Student: The target is a bacterial ABM domain-containing protein, with this sequence: MVCILATLKVKKGKEELFEKIFVELSKNVREIEKGNIFYQISKDREIENTYIVMEQYIDQESVDAHGKSDHFRAAGAKLAECLDGAPVIKRLDSIS

The starting binder is a nanobody, numbered sequentially along its chain: EVKLVESGGGLVQPGGSLRLSCAASGRDLDDNLLGWYRQTPGKQRDLVAGILSSGVAVYGDSVKGRFTISRDNTKNTVYLQMNSLKPEDTAVYYCAALKIDPYFQILERYWGQGTQVTVSS

Backbone model:
Amino acid sequence: MVCILATLKVKKGKEELFEKIFVELSKNVREIEKGNIFYQISKDREIENTYIVMEQYIDQESVDAHGKSDHFRAAGAKLAECLDGAPVIKRLDSIS
Amino acid sequence: EVKLVESGGGLVQPGGSLRLSCAASGRDLDDNLLGWYRQTPGKQRDLVAGILSSGVAVYGDSVKGRFTISRDNTKNTVYLQMNSLKPEDTAVYYCAALKIDPYFQILERYWGQGTQVTVSS
């Protein structure tokens, strides 16, 4: 299985819009993507304007399908305007 | 490369309607979100609307409910129907094509030359 940990920095003043968009994206990922096991956005308790997305997929093909999906790309157009710099992405292989 | 040619701008009274067209040509158009941005003097370009080849659309909050984006895949043309126009909709409207990677980075962004929309009495 493949895990992803994404760190997203959000522009000051864009947090509410970002959260609205990403909550809807999360619902779509969980409902539509059969290869997605887990998809959770969370706000960092200590670092302002910082969110972590924790993701788990059955295989790399499912990760690739996630990135090409309509719901992800449509949300991405709006989210790109909210972000403060490039996301930091860790790609992980599950041990268990 | 993607080439974009806009048309349909003009002067209209408040409450009126306009329809913008954008003829798109180029490689891998299905991979791009096609759409419209607008810019007022001294400000950055703001997303107005975008549409994927599947027909899935996104809208900026200030135009939701008033503007409708559509796509004719046989002509590779994107339309923006603008209804209930307000003076604050006055701007240069740019057709755009965006390729966004899975991590929300815009890899490629192409612009048309822009068309002026003016809403005034």

Tutor: The structures and the changes in binding are all computed predictions, and none has been checked by measurement.

Student: What does S54Y do in the binder's CDR2?

Tutor: It is predicted to impair binding. S54 hydrogen-bonds to target D70, and with tyrosine there the complex cannot be modelled reliably. The ring may be too bulky for the spot, but there are no contacts to confirm that. The starting design remains the parent sequence, the one on which mutations are made.

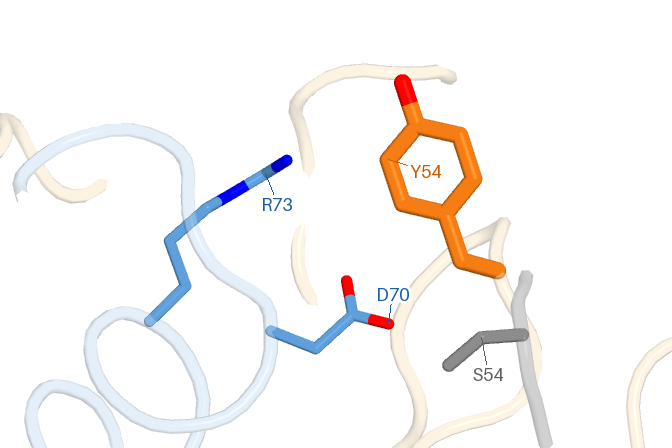
S54Y is shown with the old side chain in gray, the new one in orange, and target D70 and R73 in blue. Dashes in these pictures mark polar contacts in a single prediction; only those that persist from model to model count as bonds in the text.

Student: What about F104W in CDR3?

Tutor: Predicted binding is essentially unchanged. F104 rests in a hydrophobic patch formed by target F22, F72, G76, L79 and L83. Tryptophan keeps those contacts and also reaches target L8 and P87, so the patch seems to have room for a larger ring without rewarding it here. The parent sequence stays.

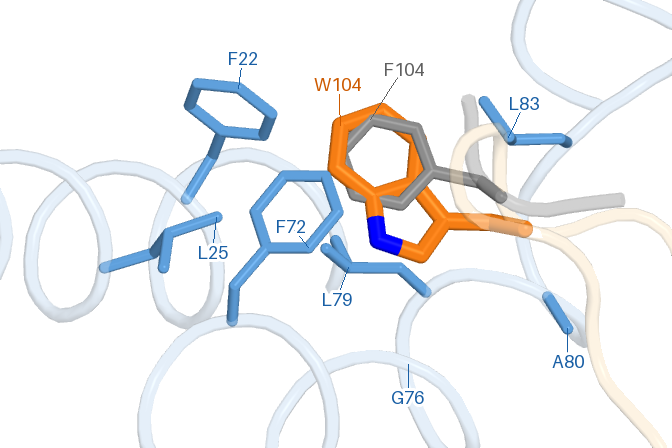
F104W is shown among target F22, L25, F72, G76, L79 and L83.

Student: And S54T together with Y103I?

Tutor: This variant is predicted to bind about as well as the parent sequence, and is not kept. Threonine retains a hydroxyl and the hydrogen bond to target D70, adding some packing against it. In CDR3, isoleucine lies against target I89 as tyrosine does, so both replacements do much the same job as before.

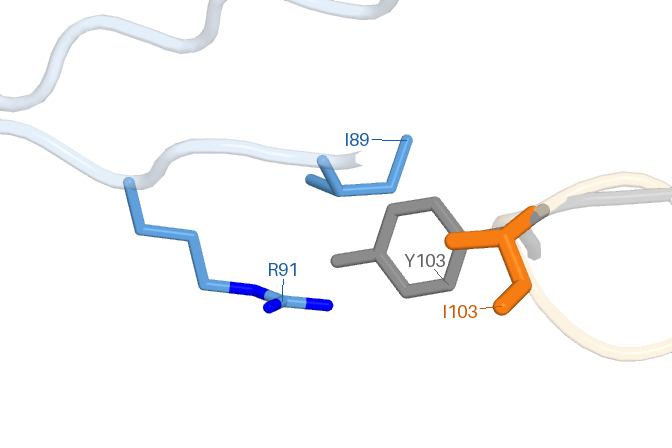
Y103I is shown beside target I89 and R91.

Student: How does V58T in CDR2 fare?

Tutor: It makes no clear difference to predicted binding, so valine stays. V58 touches A74 and K78 on a target helix. Threonine, similar in shape but more polar, keeps the A74 contact and gives up K78 at no evident cost.

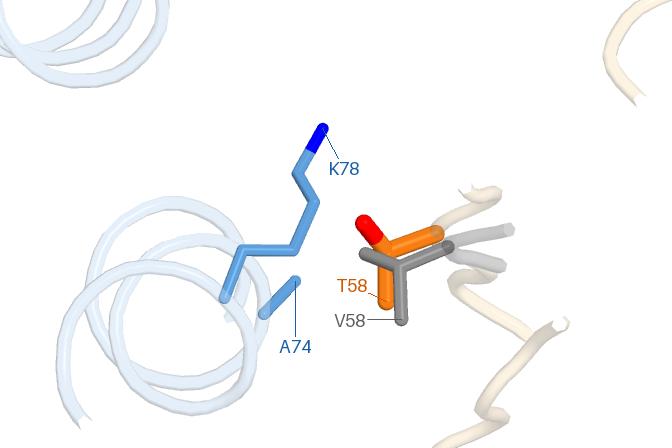
V58T is shown with target A74 and K78.

Student: What happens with S54G and P102S?

Tutor: Binding is predicted to stay level, and neither is carried forward. Glycine has no side chain to hydrogen-bond with target D70. In CDR3, P102 sits against target G67, whereas serine only grazes G67 and F72. Neither original contact appears essential, which suggests that the trouble with S54Y is bulk more than a lost hydrogen bond.

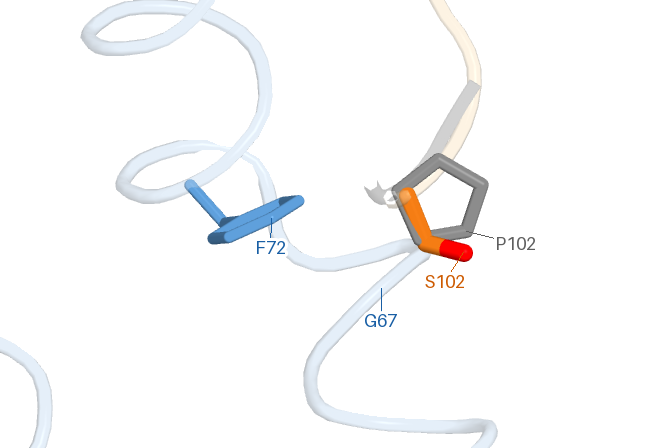
P102S is shown near target G67 and F72.

Student: Suppose P102S comes with R109Y, also in CDR3?

Tutor: The prediction is again for little change in binding. This time S102 stays against target G67. Y109 gives up arginine's salt bridge to target E81 and only brushes A80. The hydrogen bond from binder Y37 to E81 also goes, as does binder F104's contact with target L83, while binder I100 gains target G76. The contacts do not explain why these losses cost so little. The parent sequence is retained.

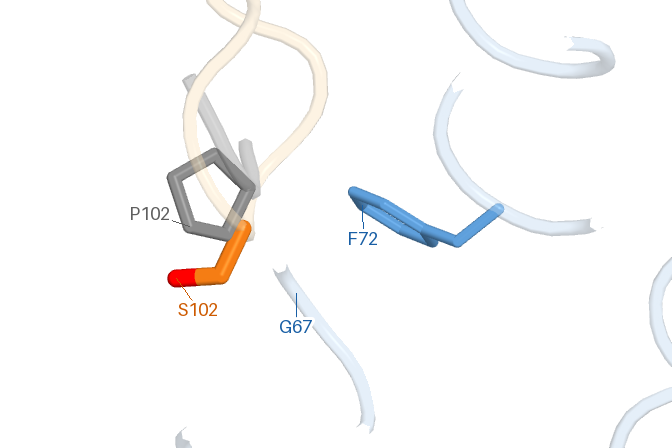
P102S, from the variant with R109Y, is shown with target G67 and F72.

Student: What do L52D in CDR2 and F104L do together?

Tutor: They are predicted to impair binding and are dropped. In the parent sequence, L52 lies against target D70 and R73, and F104 occupies the hydrophobic patch. The variant yields no trustworthy arrangement of the complex. Aspartate might be repelled by D70, and leucine might fill the patch less well, but the two effects cannot be separated.

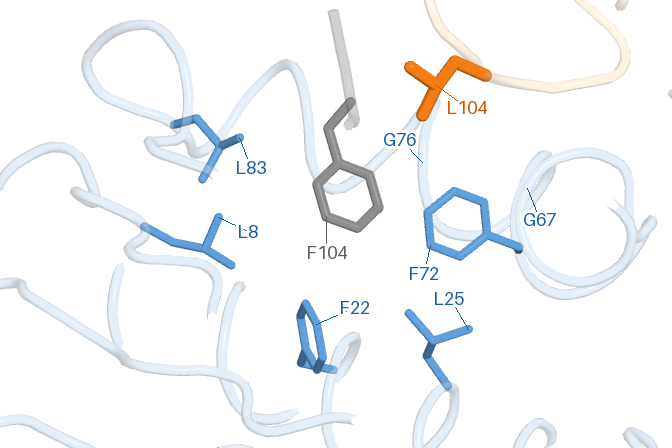
F104L is laid onto the parent sequence's pose, with target residues including F22, L25, F72 and L83.

Student: How about P102N with F104W?

Tutor: This pair is predicted to improve binding and becomes the parent sequence. W104 keeps phenylalanine's contacts and adds target L25, while N102 trades proline's packing against target G67 for a light touch on G67 and F72. Binder Q105 leaves target P87 and hydrogen-bonds to the backbone of G85. The backbone of binder Y59 bonds to target K78, which binder V58 no longer touches.

F104W alone is neutral, so perhaps removing the rigid proline lets the loop settle around the larger ring. P102N is not tried alone, however, and could be helping independently.

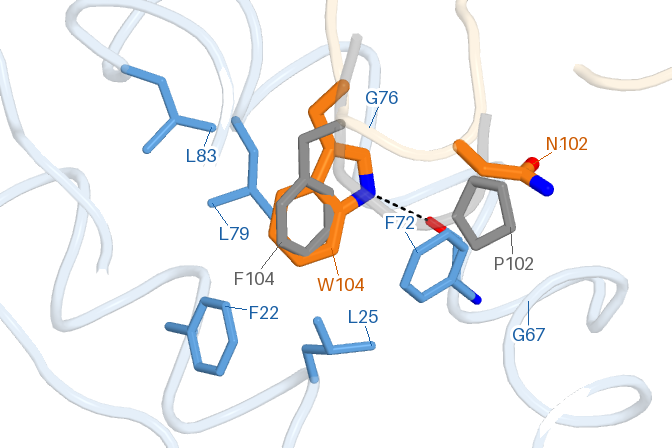
F104W and P102N are shown with target F22, L25, G67, F72, G76, L79 and L83.

Student: What comes of D30Y in CDR1 with R109K?

Tutor: The variant is predicted to impair binding and is set aside. D30 only skims target R73, and tyrosine finds no lasting contact. Lysine keeps the positive charge but not the salt bridge to target E81, possibly because its reach is shorter. The backbone of binder D31 gains a hydrogen bond to R73. Losing the bridge may matter, but it is tolerated in the R109Y variant, so D30Y could also be responsible.

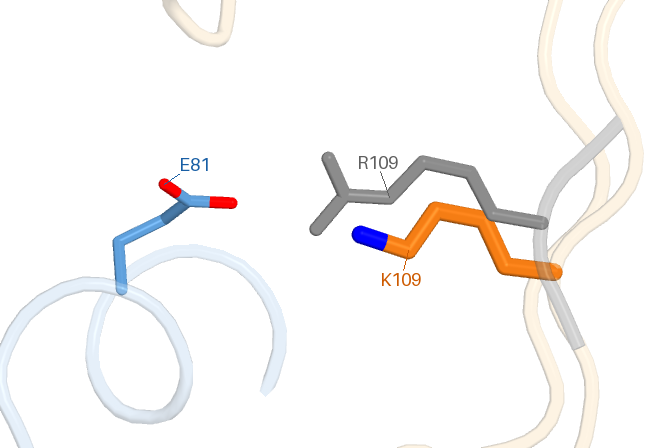
R109K is shown with target E81.

Student: And L52Y on its own?

Tutor: It is predicted to improve binding greatly, and it joins the parent sequence. L52 at this stage touches target D70, R73 and A74, whereas tyrosine rests against R73 alone. Elsewhere, binder Y37, V56 and V58 gain packing against target E81, A74 and A77, respectively. The losses include binder S54's hydrogen bond to D70 and binder W104's contact with target L8.

An aromatic ring can lie favorably along an arginine side chain. That pairing, perhaps with a better seat on the target helix, is a plausible reason for the gain.

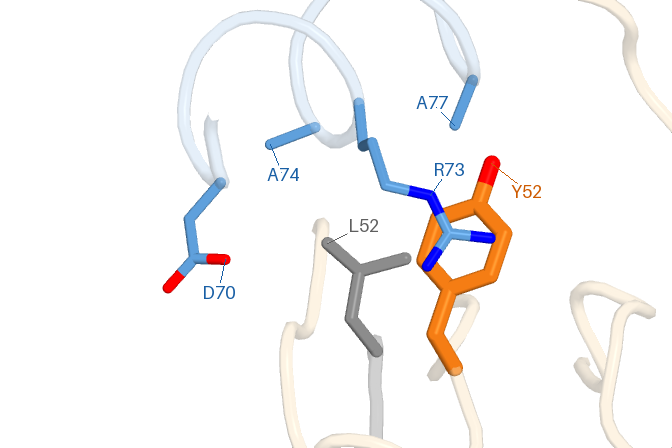
L52Y is shown with target D70, R73, A74 and A77.

Student: What does V58T do now, combined with L98V in CDR3?

Tutor: Predicted binding holds steady, so neither is adopted. T58 keeps valine's contacts with target A74 and A77, and its hydroxyl bonds to the A74 backbone. Shortening L98 removes a marginal contact with target E81, and binder K64 forms a salt bridge with target E24. New polar contacts need not bring a net gain, since they replace interactions with water.

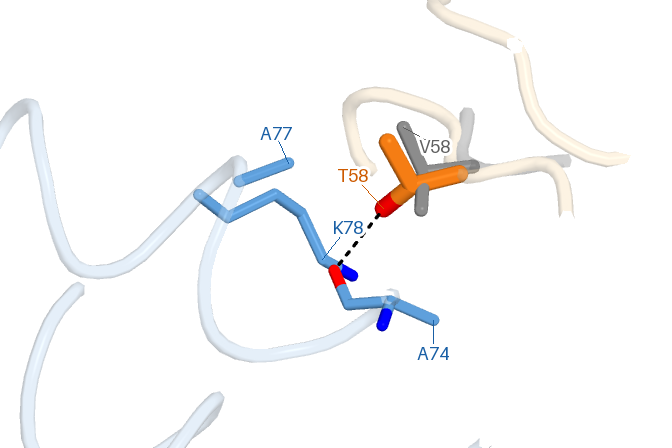
V58T is shown alongside target A74, A77 and K78.

Student: What is the result of Y52A with Y103M?

Tutor: They are predicted to impair binding severely and are discarded. Alanine touches target D70 in place of the ring's contact with R73. Methionine lies against target P87 and I89 but lacks the hydrogen bond that Y103 now makes to target R91. Binder Y37 also loses its hold on target E81. Given the effect of L52Y, removing that ring is the likelier cause, though it is not isolated here.

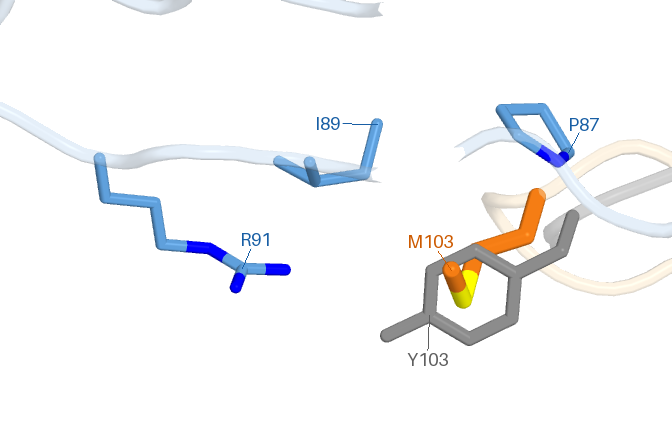
Y103M is shown with target P87, I89 and R91.

Student: And Y52Q with I100W in CDR3?

Tutor: This variant is also predicted to impair binding greatly, leaving the parent sequence in place. Glutamine makes only glancing contact with target D70 and R73. I100 touches target A77 and A80, while tryptophan meets G76 and A77, and the binder shifts on the target. Binder Y37 swaps its hydrogen bond from target E81 to the A77 backbone, and binder V56 and V58 lose contacts with the helix. The added bulk may displace the binder, the missing ring may loosen it, or both.

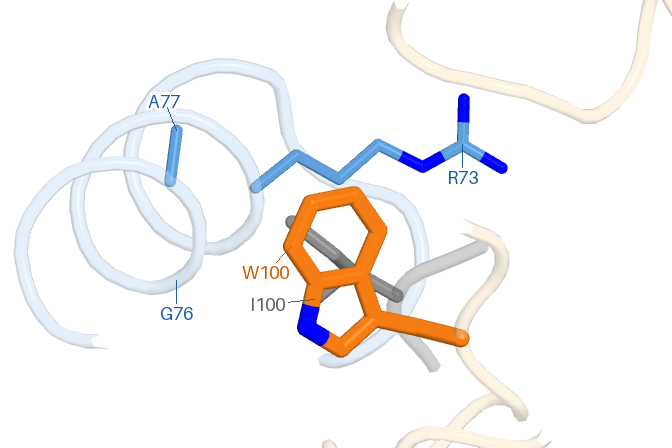
I100W is shown with target R73, G76 and A77, with the old binder laid onto the new pose.

Student: How do D31Y in CDR1 and Y52F compare with the parent sequence?

Tutor: Together they are predicted to impair binding, and neither is kept. Phenylalanine still lies against target R73 and adds A77, while Y31 loses aspartate's faint contact with R73. Binder L33 and I100 part from target A77 and A80, respectively. The Y52 hydroxyl may matter, although it shows no hydrogen bond to the target, or the cost may come from D31Y.

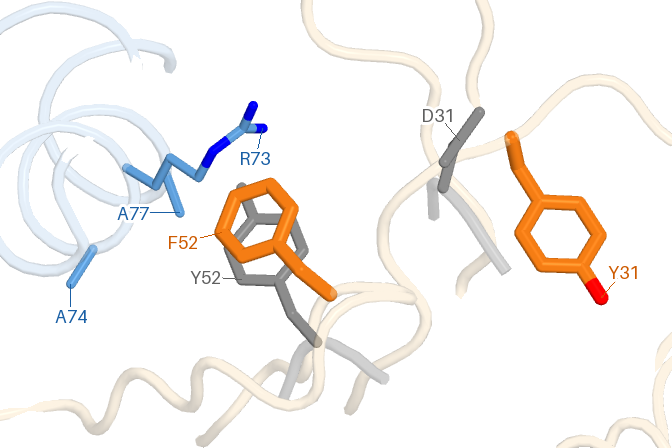
Y52F and D31Y are shown with target R73, A74 and A77.

Student: What if Y52F is paired with R109E?

Tutor: That is predicted to impair binding sharply, so the parent sequence stands. F52 keeps target R73 and adds A74. E109 loses the salt bridge to target E81, and binder Y37 loses both its hydrogen bond and its packing there. Repulsion between the glutamates could explain why this variant fares worse than the previous one, which shares Y52F.

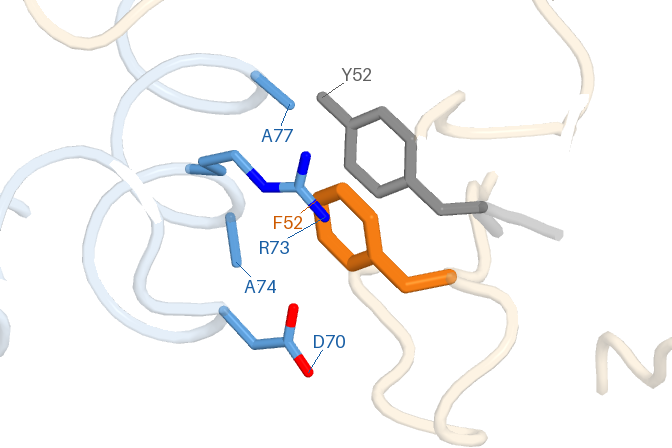
Y52F is shown with target D70, R73, A74 and A77.

Student: What about V58T with Y103L?

Tutor: The combination is predicted to improve binding, and both mutations are carried forward. T58 hydrogen-bonds to the backbone of target A74 and stays against that residue, but lets go of A77. Binder K64 again pairs with target E24. Leucine gives up tyrosine's packing against target I89 and its bond to R91, and only brushes L83, A86, P87 and I89.

The same new polar contacts appear in the neutral variant with L98V, which points to Y103L or to the combination. The contacts do not explain why leucine would help.

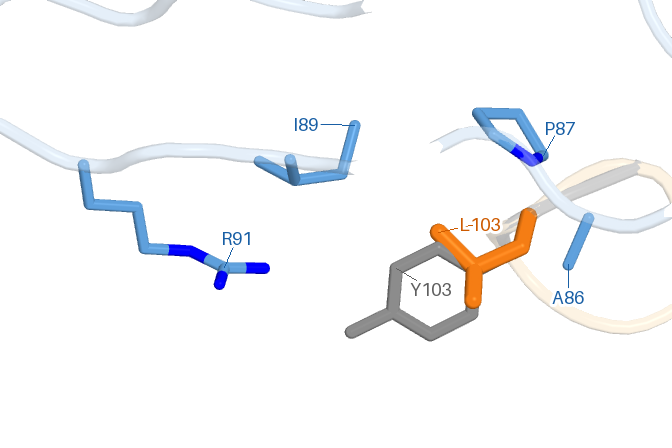
Y103L is shown with target A86, P87, I89 and R91.

Student: Which design is best overall?

Tutor: The one carrying L52Y, V58T, P102N, Y103L and F104W, which is predicted to bind far better than the start: EVKLVESGGGLVQPGGSLRLSCAASGRDLDDNLLGWYRQTPGKQRDLVAGIYSSGVATYGDSVKGRFTISRDNTKNTVYLQMNSLKPEDTAVYYCAALKIDNLWQILERYWGQGTQVTVSS

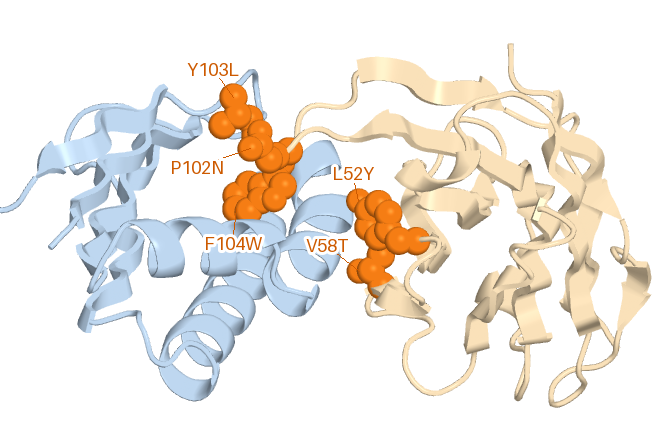
The whole final complex is shown with the target in pale blue, the binder in pale orange, and side chains that differ from the start as orange spheres.

Student: So what does this target want from a binder?

Tutor: The predictions favor tyrosine at binder position 52, against target R73, which is the clearest single gain. They also favor a large aromatic residue at 104 in the hydrophobic patch around target F22, F72 and L79, with tryptophan gaining when paired with N102. Threonine at 58 and leucine at 103 are likewise favored as a pair.

Around these, the binder's aliphatic L33, V56, I100 and I106 cover the helix face bearing target A74, A77 and A80. Binder Q105 bonds to the backbone of the target loop at G85 and A86, and binder Y37 and R109 offer target E81 a hydrogen bond and a positive charge.

The predictions argue against tyrosine at 54. With less certainty, because these mutations come in pairs, they also disfavor replacing Y52, putting an acidic residue at 52 or 109, and placing tryptophan at 100.